The target is the KfrA N-terminal DNA-binding domain-containing protein from Methylophaga sp.

Target sequence: MHVSNKSTRGSTLTQSTFNQCVDDMTAHHITPTLLNIRQQIGGSQDTLSKFLEHWKKQHPLQDNPFP

Starting minibinder: MSKAERYKAKIDELKKNPSSGAEALIKLRKFMISKLEALDDDVSDDDKKKIIKLMEDSSEFQDKLMLYYPELRGDVNKLGDKFFDVMQKLKASQ

Here is the predicted structure of the unmutated complex.
């Protein structure tokens, strides 16, 4: 059995894919860090950080690491 | 004191005493990469697992800092790519 779809995950990375990964991790009680997300869906830090920034703008009541 | 305990203390120190948030983020990522690259077979498997867990736990804090300092994203993301590579290699060796 050839696993031909592994790279499709990395080559079709979108904001929707990112958001779904965050939701899946939250549902399984896994902290959605860029380290964890990248292990699941691939991508570079540049790409993923832009998706995370957009996600945070849509969820403005999230934790602030500074007082 | 084990390596895991010393690294945790240093990470906690860097989190508490940023001269700026951007500087703290860069220092913390450089520290973590340096210590992961210095790990060798002399370090017990138990310590390696604790260090990996520690680095994973601190990653959330670093993500939050990155969002507050977008002007440094280029440099921070280069370090983030390196951090990911080092963590993947270490996990594969377990």
């Amino acid at each position: 059995m050839h696993v031909s779809n592994k790279s499709t995950r990395g080559s079709t990375l979108t904001q929707s894919t990112f958001n779904q990964c965050v939701d899946d991790m939250t549902a399984h009680h896994i902290t959605p860090t860029l380290l964890n997300i990248r292990q699941q869906i691939g991508g570079s830090q540049d790409t993923l950080s832009k998706f995370l920034e957009h996600w945070k703008k849509q969820h403005p009541l999230q934790d602030n690491p500074f007082p | 004191m084990s390596k895991a305990e010393r690294y945790k203390a240093k990470i906690d120190e860097l989190k508490k005493n940023p001269s700026s948030g951007a500087e703290a983020l860069i220092k913390l990522r450089k520290f973590m990469i340096s210590k992961l690259e210095a790990l060798d077979d002399d370090v017990s498997d138990d310590d390696k697992k604790k260090i990996i867990k520690l680095m994973e736990d601190s990653s959330e804090f670093q993500d939050k800092l990155m969002l507050y300092y977008p002007e440094l994203r280029g440099d921070v993301n280069k370090l983030g790519d390196k951090f990911f590579d080092v963590m993947q290699k270490l996990k594969a060796s377990q």

All structures here are computed, and each effect on binding is a call based on how a prediction model rates the interface, not a measurement.

The first candidate, K50R in the binder's helix 3, is predicted to be neutral. Neither the lysine nor the arginine makes steady contact with the target, and the positive charge is kept, so little changes. The starting design remains the parent sequence.

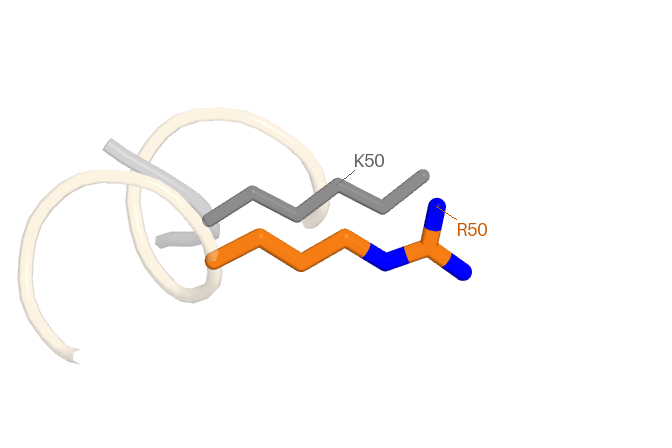
K50R is shown with no target residue near enough to draw; close-ups show old side chains in gray, new ones in orange and target residues in blue. In every panel, a dashed line is a polar contact in that particular model; a bond that most other predictions lack is treated as absent in the text.

Combining L65V in helix 3 with N77L in helix 4 gives a large predicted loss, and the model no longer places the binder with confidence. In the parent, L65 rests against target F66, while N77 touches target Q45 and hydrogen bonds to D46 and S49. Valine has less reach than leucine, and a leucine side chain cannot hydrogen bond, so either edit could be responsible.

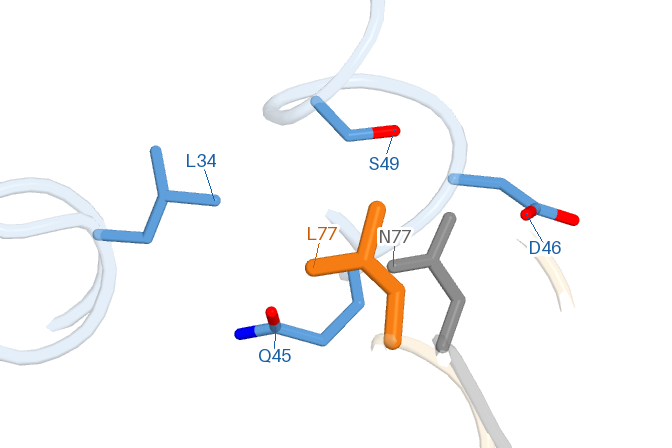
N77L is laid onto the parent's pose, beside target L34, Q45, D46 and S49.

D63E, in helix 3, is predicted to be very harmful. The binder's D63 lies against target L34 and L52 and hydrogen bonds to the L34 backbone; with glutamate, no reliable binding arrangement emerges. The charge is the same, which suggests that one extra methylene is enough to misplace the carboxylate.

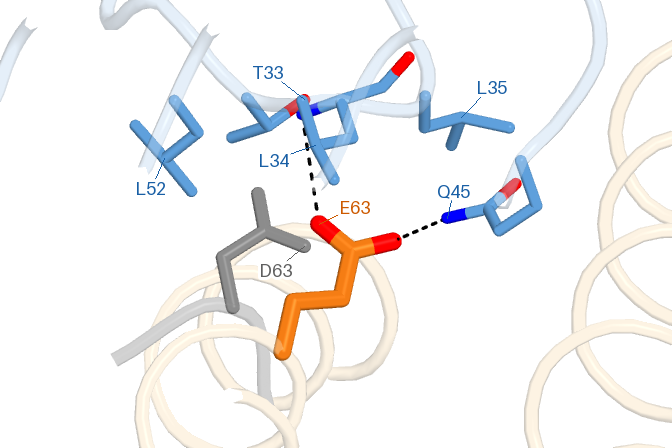
D63E is shown with target T33, L34, L35, Q45 and L52.

The helix 3 pair S59I and K64W is predicted to be strongly deleterious. Binder S59 only grazes target T33 and L35, while K64 forms a salt bridge with the target's D63 and leans on P65. Both replacements add hydrophobic bulk and might crowd the interface, but the docking becomes too uncertain to tell which matters.

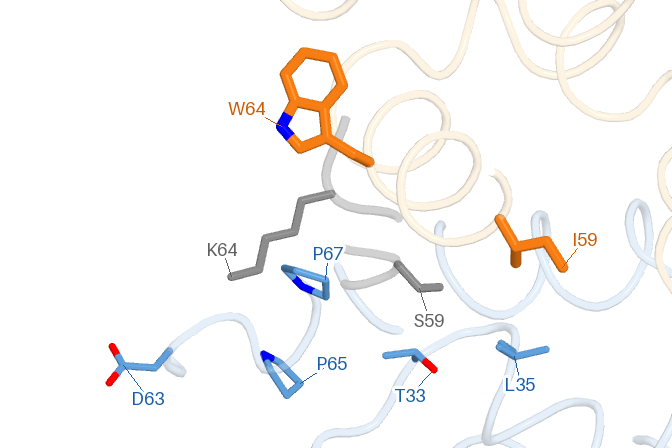
S59I and K64W are shown with target T33, L35, D63, P65 and P67.

E60D with D63R, both in helix 3, brings a large predicted loss and no dependable model of the complex. The first edit shortens a side chain that lies against target T31 and T33. The second puts a long, positive residue where aspartate bonded to the backbone of target L34. Given the D63E result, the arginine is the likelier cause, though it is not tested alone.

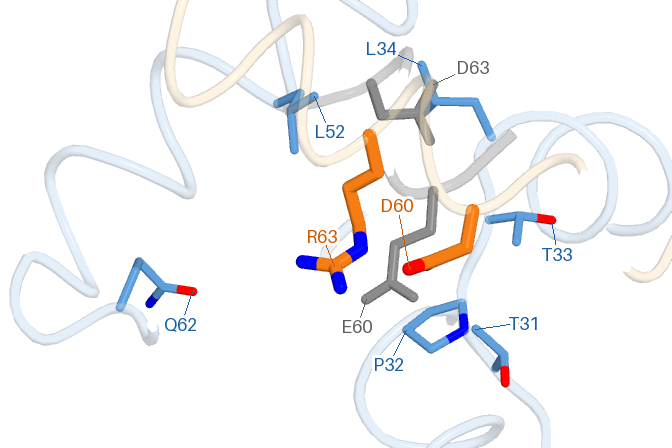
E60D and D63R are shown with target T31, P32, T33, L34, L52 and Q62.

The next candidate, E60T plus L67Y in helix 3, is predicted to be harmful. The binder shifts, and position 60 trades target T31 and T33 for P67. Where L67 touched target L52, E53 and K56, tyrosine contacts K56 and N64, with a backbone hydrogen bond to K56. Some new contacts form, but binder D63, L65 and Y68 let go of target L52, F66 and P65, respectively. That poorer seating may explain the result, and either edit could cause it.

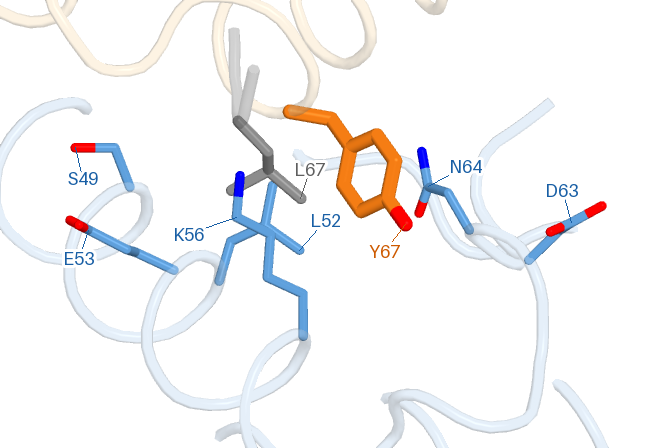
L67Y is shown with target S49, L52, E53, K56, D63 and N64.

For D63G the prediction is a large loss, with the binder's placement left unresolved. Glycine removes the side chain that bonded to the target's L34 backbone and fitted against L34 and L52, and it is also a poor helix former. Simply making room here is evidently not enough.

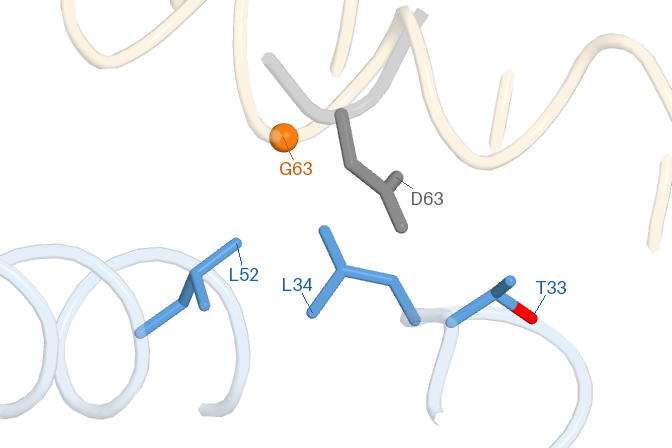
D63G is shown with target T33, L34 and L52.

L67F in helix 3, together with F84Y in helix 4, is predicted to be deleterious. Y84 keeps the phenylalanine's contacts with target L35, R38 and Q39, whereas F67 holds on to target K56 but loses L52 and E53. As in the L67Y candidate, binder D63, L65 and Y68 give up packing contacts, and target P67 comes against helix 3. The visible changes center on that helix, but this does not clear the new hydroxyl at 84.

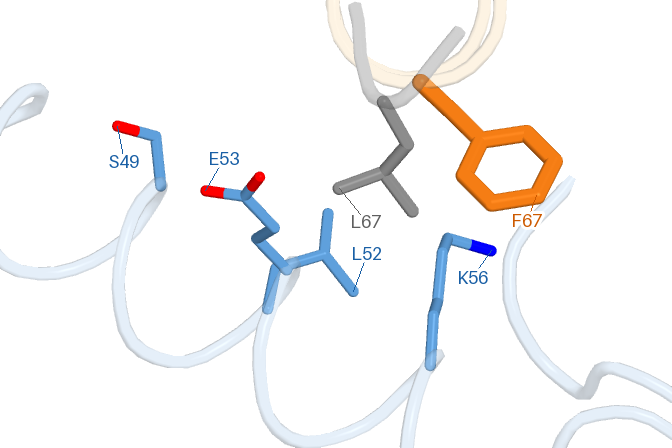
L67F is shown with target S49, L52, E53 and K56.

On its own, N77Y is predicted to be very harmful. The binder's small amide sat against target Q45 and D46 and hydrogen bonded to D46 and S49; with tyrosine, the model finds no convincing fit. Along with the N77L candidate, this suggests that the site needs a compact polar group and copes badly with greasy bulk.

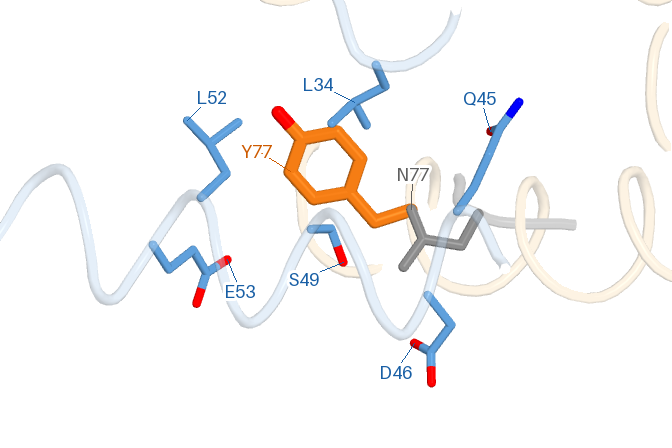
N77Y is shown with target L34, Q45, D46, S49, L52 and E53.

Reversing a helix 3 charge with K64E is predicted to be harmless. The salt bridge to the target's D63 and the contact with P65 both go, and the glutamate lies against target F66 instead. That ion pair therefore looks dispensable, perhaps because water competes well for it. With no gain, the parent keeps K64.

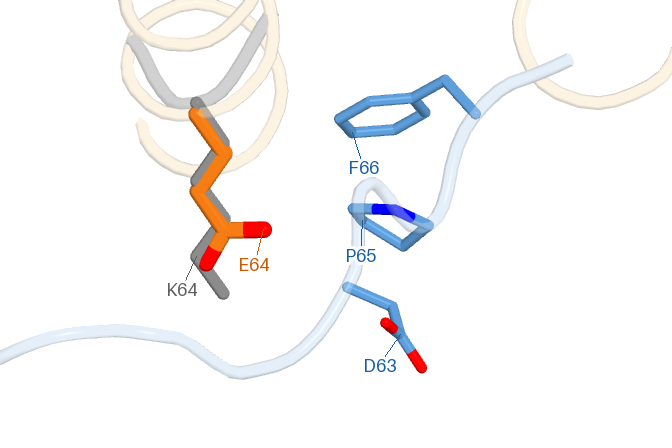
K64E is shown with target D63, P65 and F66.

D63M produces a large predicted loss and an uncertain complex. Methionine might seem a good neighbor for target L34 and L52, but it cannot reproduce the aspartate's hydrogen bond to the L34 backbone. The inference is that hydrophobic contact does not substitute for that polar partner.

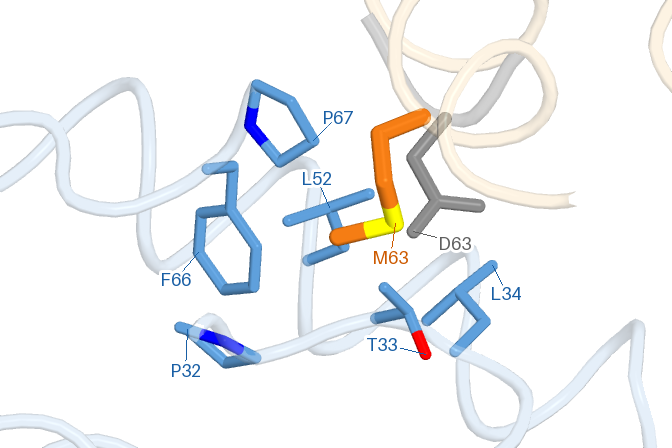
D63M is shown with target P32, T33, L34, L52, F66 and P67.

D63P is predicted to be severely deleterious, and the binder again has no trustworthy position. Proline offers no side-chain partner for the target's L34 backbone and probably distorts helix 3 as well. The replacements tried at binder position 63 all point to a need for both aspartate's length and its hydrogen bonding.

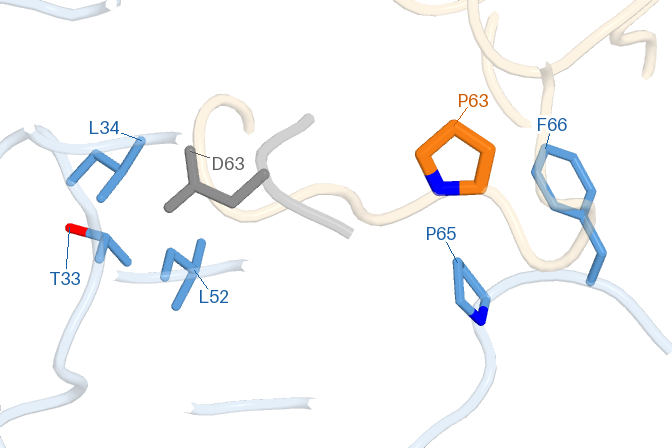
D63P is laid onto the parent's pose, beside target T33, L34, L52, P65 and F66.

In helix 4, D81Q gives a predicted loss. Binder D81 forms a salt bridge with target R38, touches Q45 and hydrogen bonds to its backbone. Glutamine retains only a hydrogen bond to R38. Elsewhere, binder Y68 gains a bond to the backbone of target D63, while the binder's own D63 loses touch with target L52. A short, negative side chain seems better suited to serving R38 and Q45 at once.

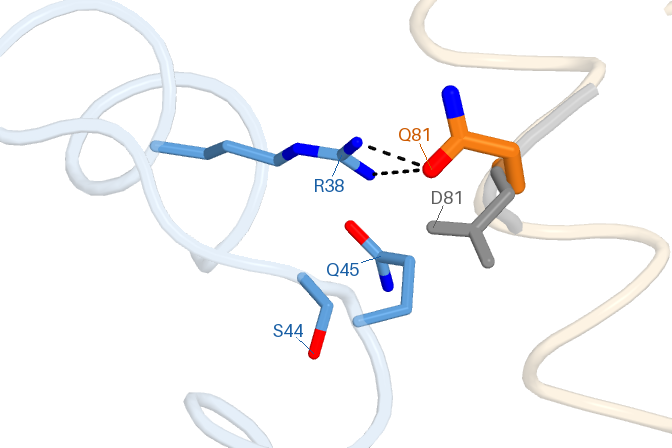
D81Q is shown with target R38, S44 and Q45.

K35F, in the binder's helix 2, is predicted to be neutral. Neither residue engages the target consistently, so the new ring adds nothing to the interface. Binder E56 and M66 drop their contacts with target L35 and L34, respectively, at no apparent cost.

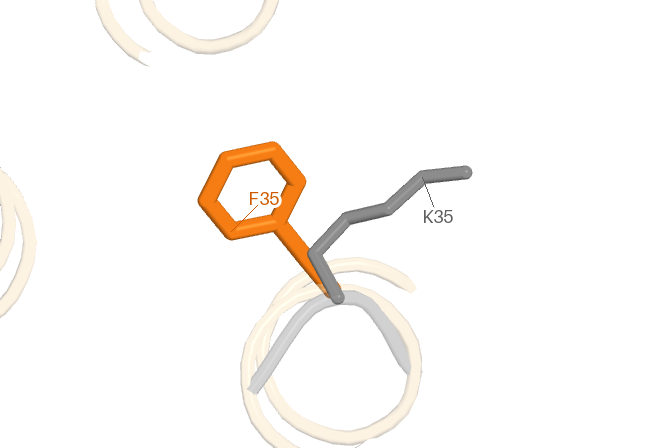
K35F is shown with no target residue close enough to draw.

The helix 4 edits F84Q and Q88N are together predicted to be harmless. Q84 gives up the ring's contact with target Q39, but still touches L35 and R38 and adds a hydrogen bond to the L35 backbone. N88 keeps the hydrogen bond to Q39 despite being shorter. Some contacts fade elsewhere, including the bond from binder N77 to target S49, so that bond by itself does not seem essential.

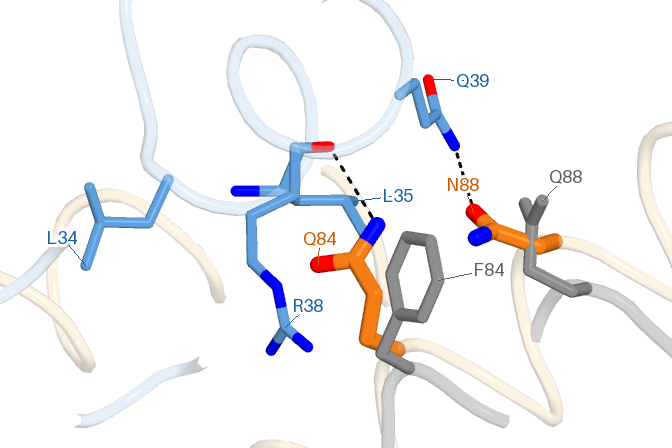
F84Q and Q88N are shown with target L34, L35, R38 and Q39.

Pairing F84D with M87W in helix 4 is predicted to be harmful. D84 still touches target L35 and R38 and gains a salt bridge to R38, and W87 meets L35 as methionine did. However, binder E56 and F83 lose L35, and Q88 loses its bond to target Q39. A charge beside the leucine or the bulk of tryptophan could be unsettling this patch; the pair does not separate the two.

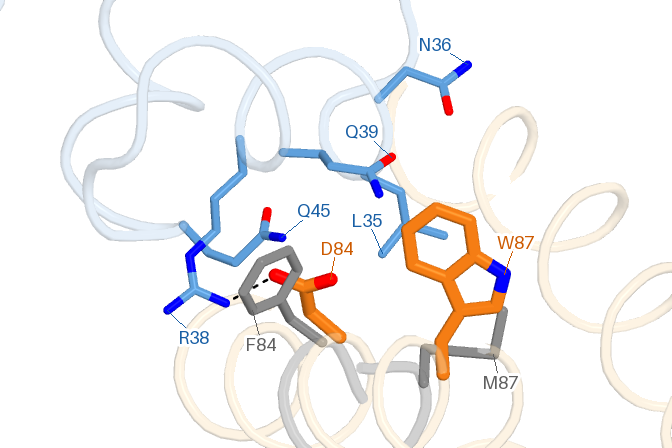
F84D and M87W are shown with target L35, N36, R38, Q39 and Q45.

F84S comes out as neutral in the prediction. Serine keeps only target R38 from the ring's contacts, and binder E60 and Q88 lose their links to target T31 and Q39. Meanwhile, binder D85 picks up a salt bridge with R38, which may compensate. An aromatic residue is apparently optional at 84. The parent sequence is still the starting design.

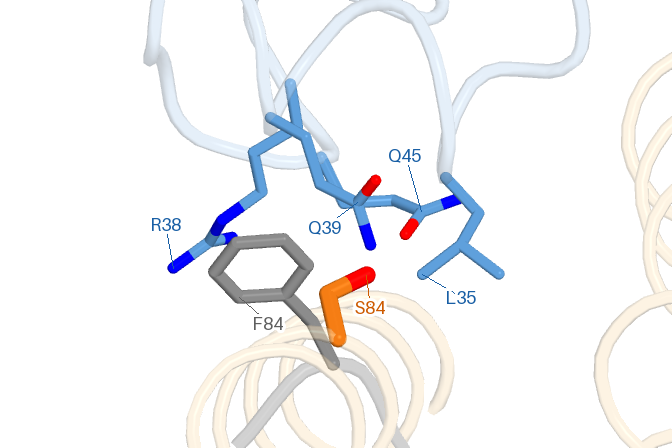
F84S is shown with target L35, R38, Q39 and Q45.

R29E in helix 2, combined with Q88M in helix 4, gives a large predicted gain. Position 29 has no lasting target contact before or after, and M88 merely brushes target Q39, where glutamine made a hydrogen bond. Elsewhere, binder S20 now packs against target P67 and bonds to its backbone, and K64 reaches target F66. Binder E56 and M66 lose target L35 and L34, and N77 loses its bond to D46. A better hold on the target's C-terminal loop may account for the gain, but the contacts do not show how either edit brings it about. Both are carried into the new parent sequence.

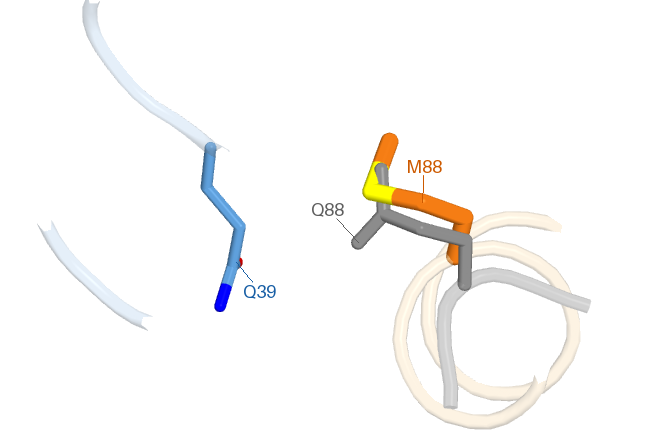
Q88M is shown with target Q39.

Added to this parent, L67F is predicted to be beneficial. The helix 3 leucine touched target L52, E53 and K56, whereas the ring lies against K56 and K57, plausibly using their long aliphatic stems as a packing surface. Binder K64 regains its salt bridge with target D63, though M66, Y68 and R73 lose contacts with target L52, P65 and D46, respectively. The same edit was part of a predicted loss alongside F84Y, so either that tyrosine was the problem or F67 depends on the new background. L67F is kept.

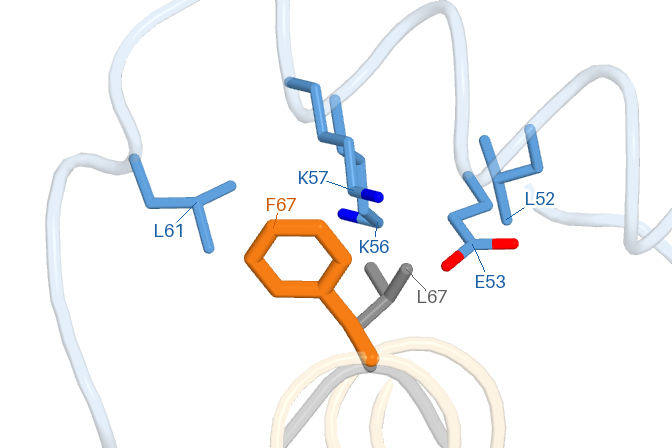
L67F is shown with target L52, E53, K56, K57 and L61.

The best design overall carries R29E, L67F and Q88M. It has a confidently modelled interface and is a large predicted gain over the start.

Final sequence: MSKAERYKAKIDELKKNPSSGAEALIKLEKFMISKLEALDDDVSDDDKKKIIKLMEDSSEFQDKLMFYYPELRGDVNKLGDKFFDVMMKLKASQ

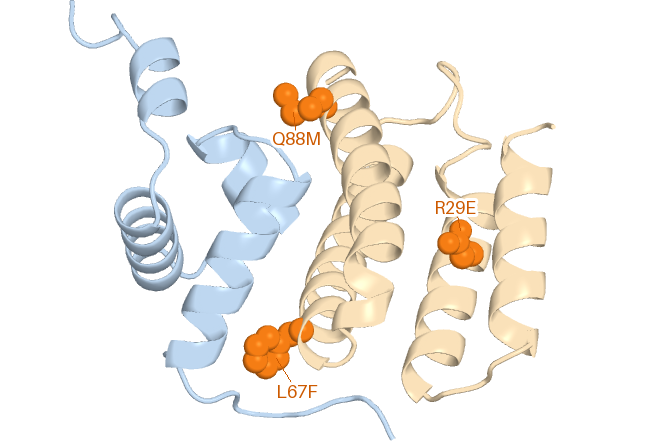
The whole final complex is shown with the target in pale blue, the binder in pale orange and the side chains that differ from the start as orange spheres.

For this target, the predictions favor a binder that holds on to a few short polar side chains in helices 3 and 4. The clearest is aspartate at binder position 63, bonded to the backbone of target L34 and tucked against L34 and L52. Position 77 appears to need a small polar residue such as asparagine next to target Q45 and S49, and position 81 does better with aspartate than glutamine facing target R38.

Around these, the favored design covers the target's C-terminal loop, with binder A24, F61, K64, L65, Y68 and Y69 gathered on F66, and S20 on P67. Phenylalanine at binder position 67, against target K56 and K57, is predicted to be helpful once E29 and M88 are present. Binder S59, F84 and M87 cover target L35, although 84 also accepts serine, or glutamine in the company of N88. The positive charge at binder position 64 and the hydrogen bond from 88 both look expendable.

The predictions argue against replacing binder D63, even with glutamate, against bulky or hydrophobic residues at 77, and against neutralizing D81. They also disfavor the pairs S59I with K64W, E60T with L67Y, and F84D with M87W, without showing which edit in each is responsible.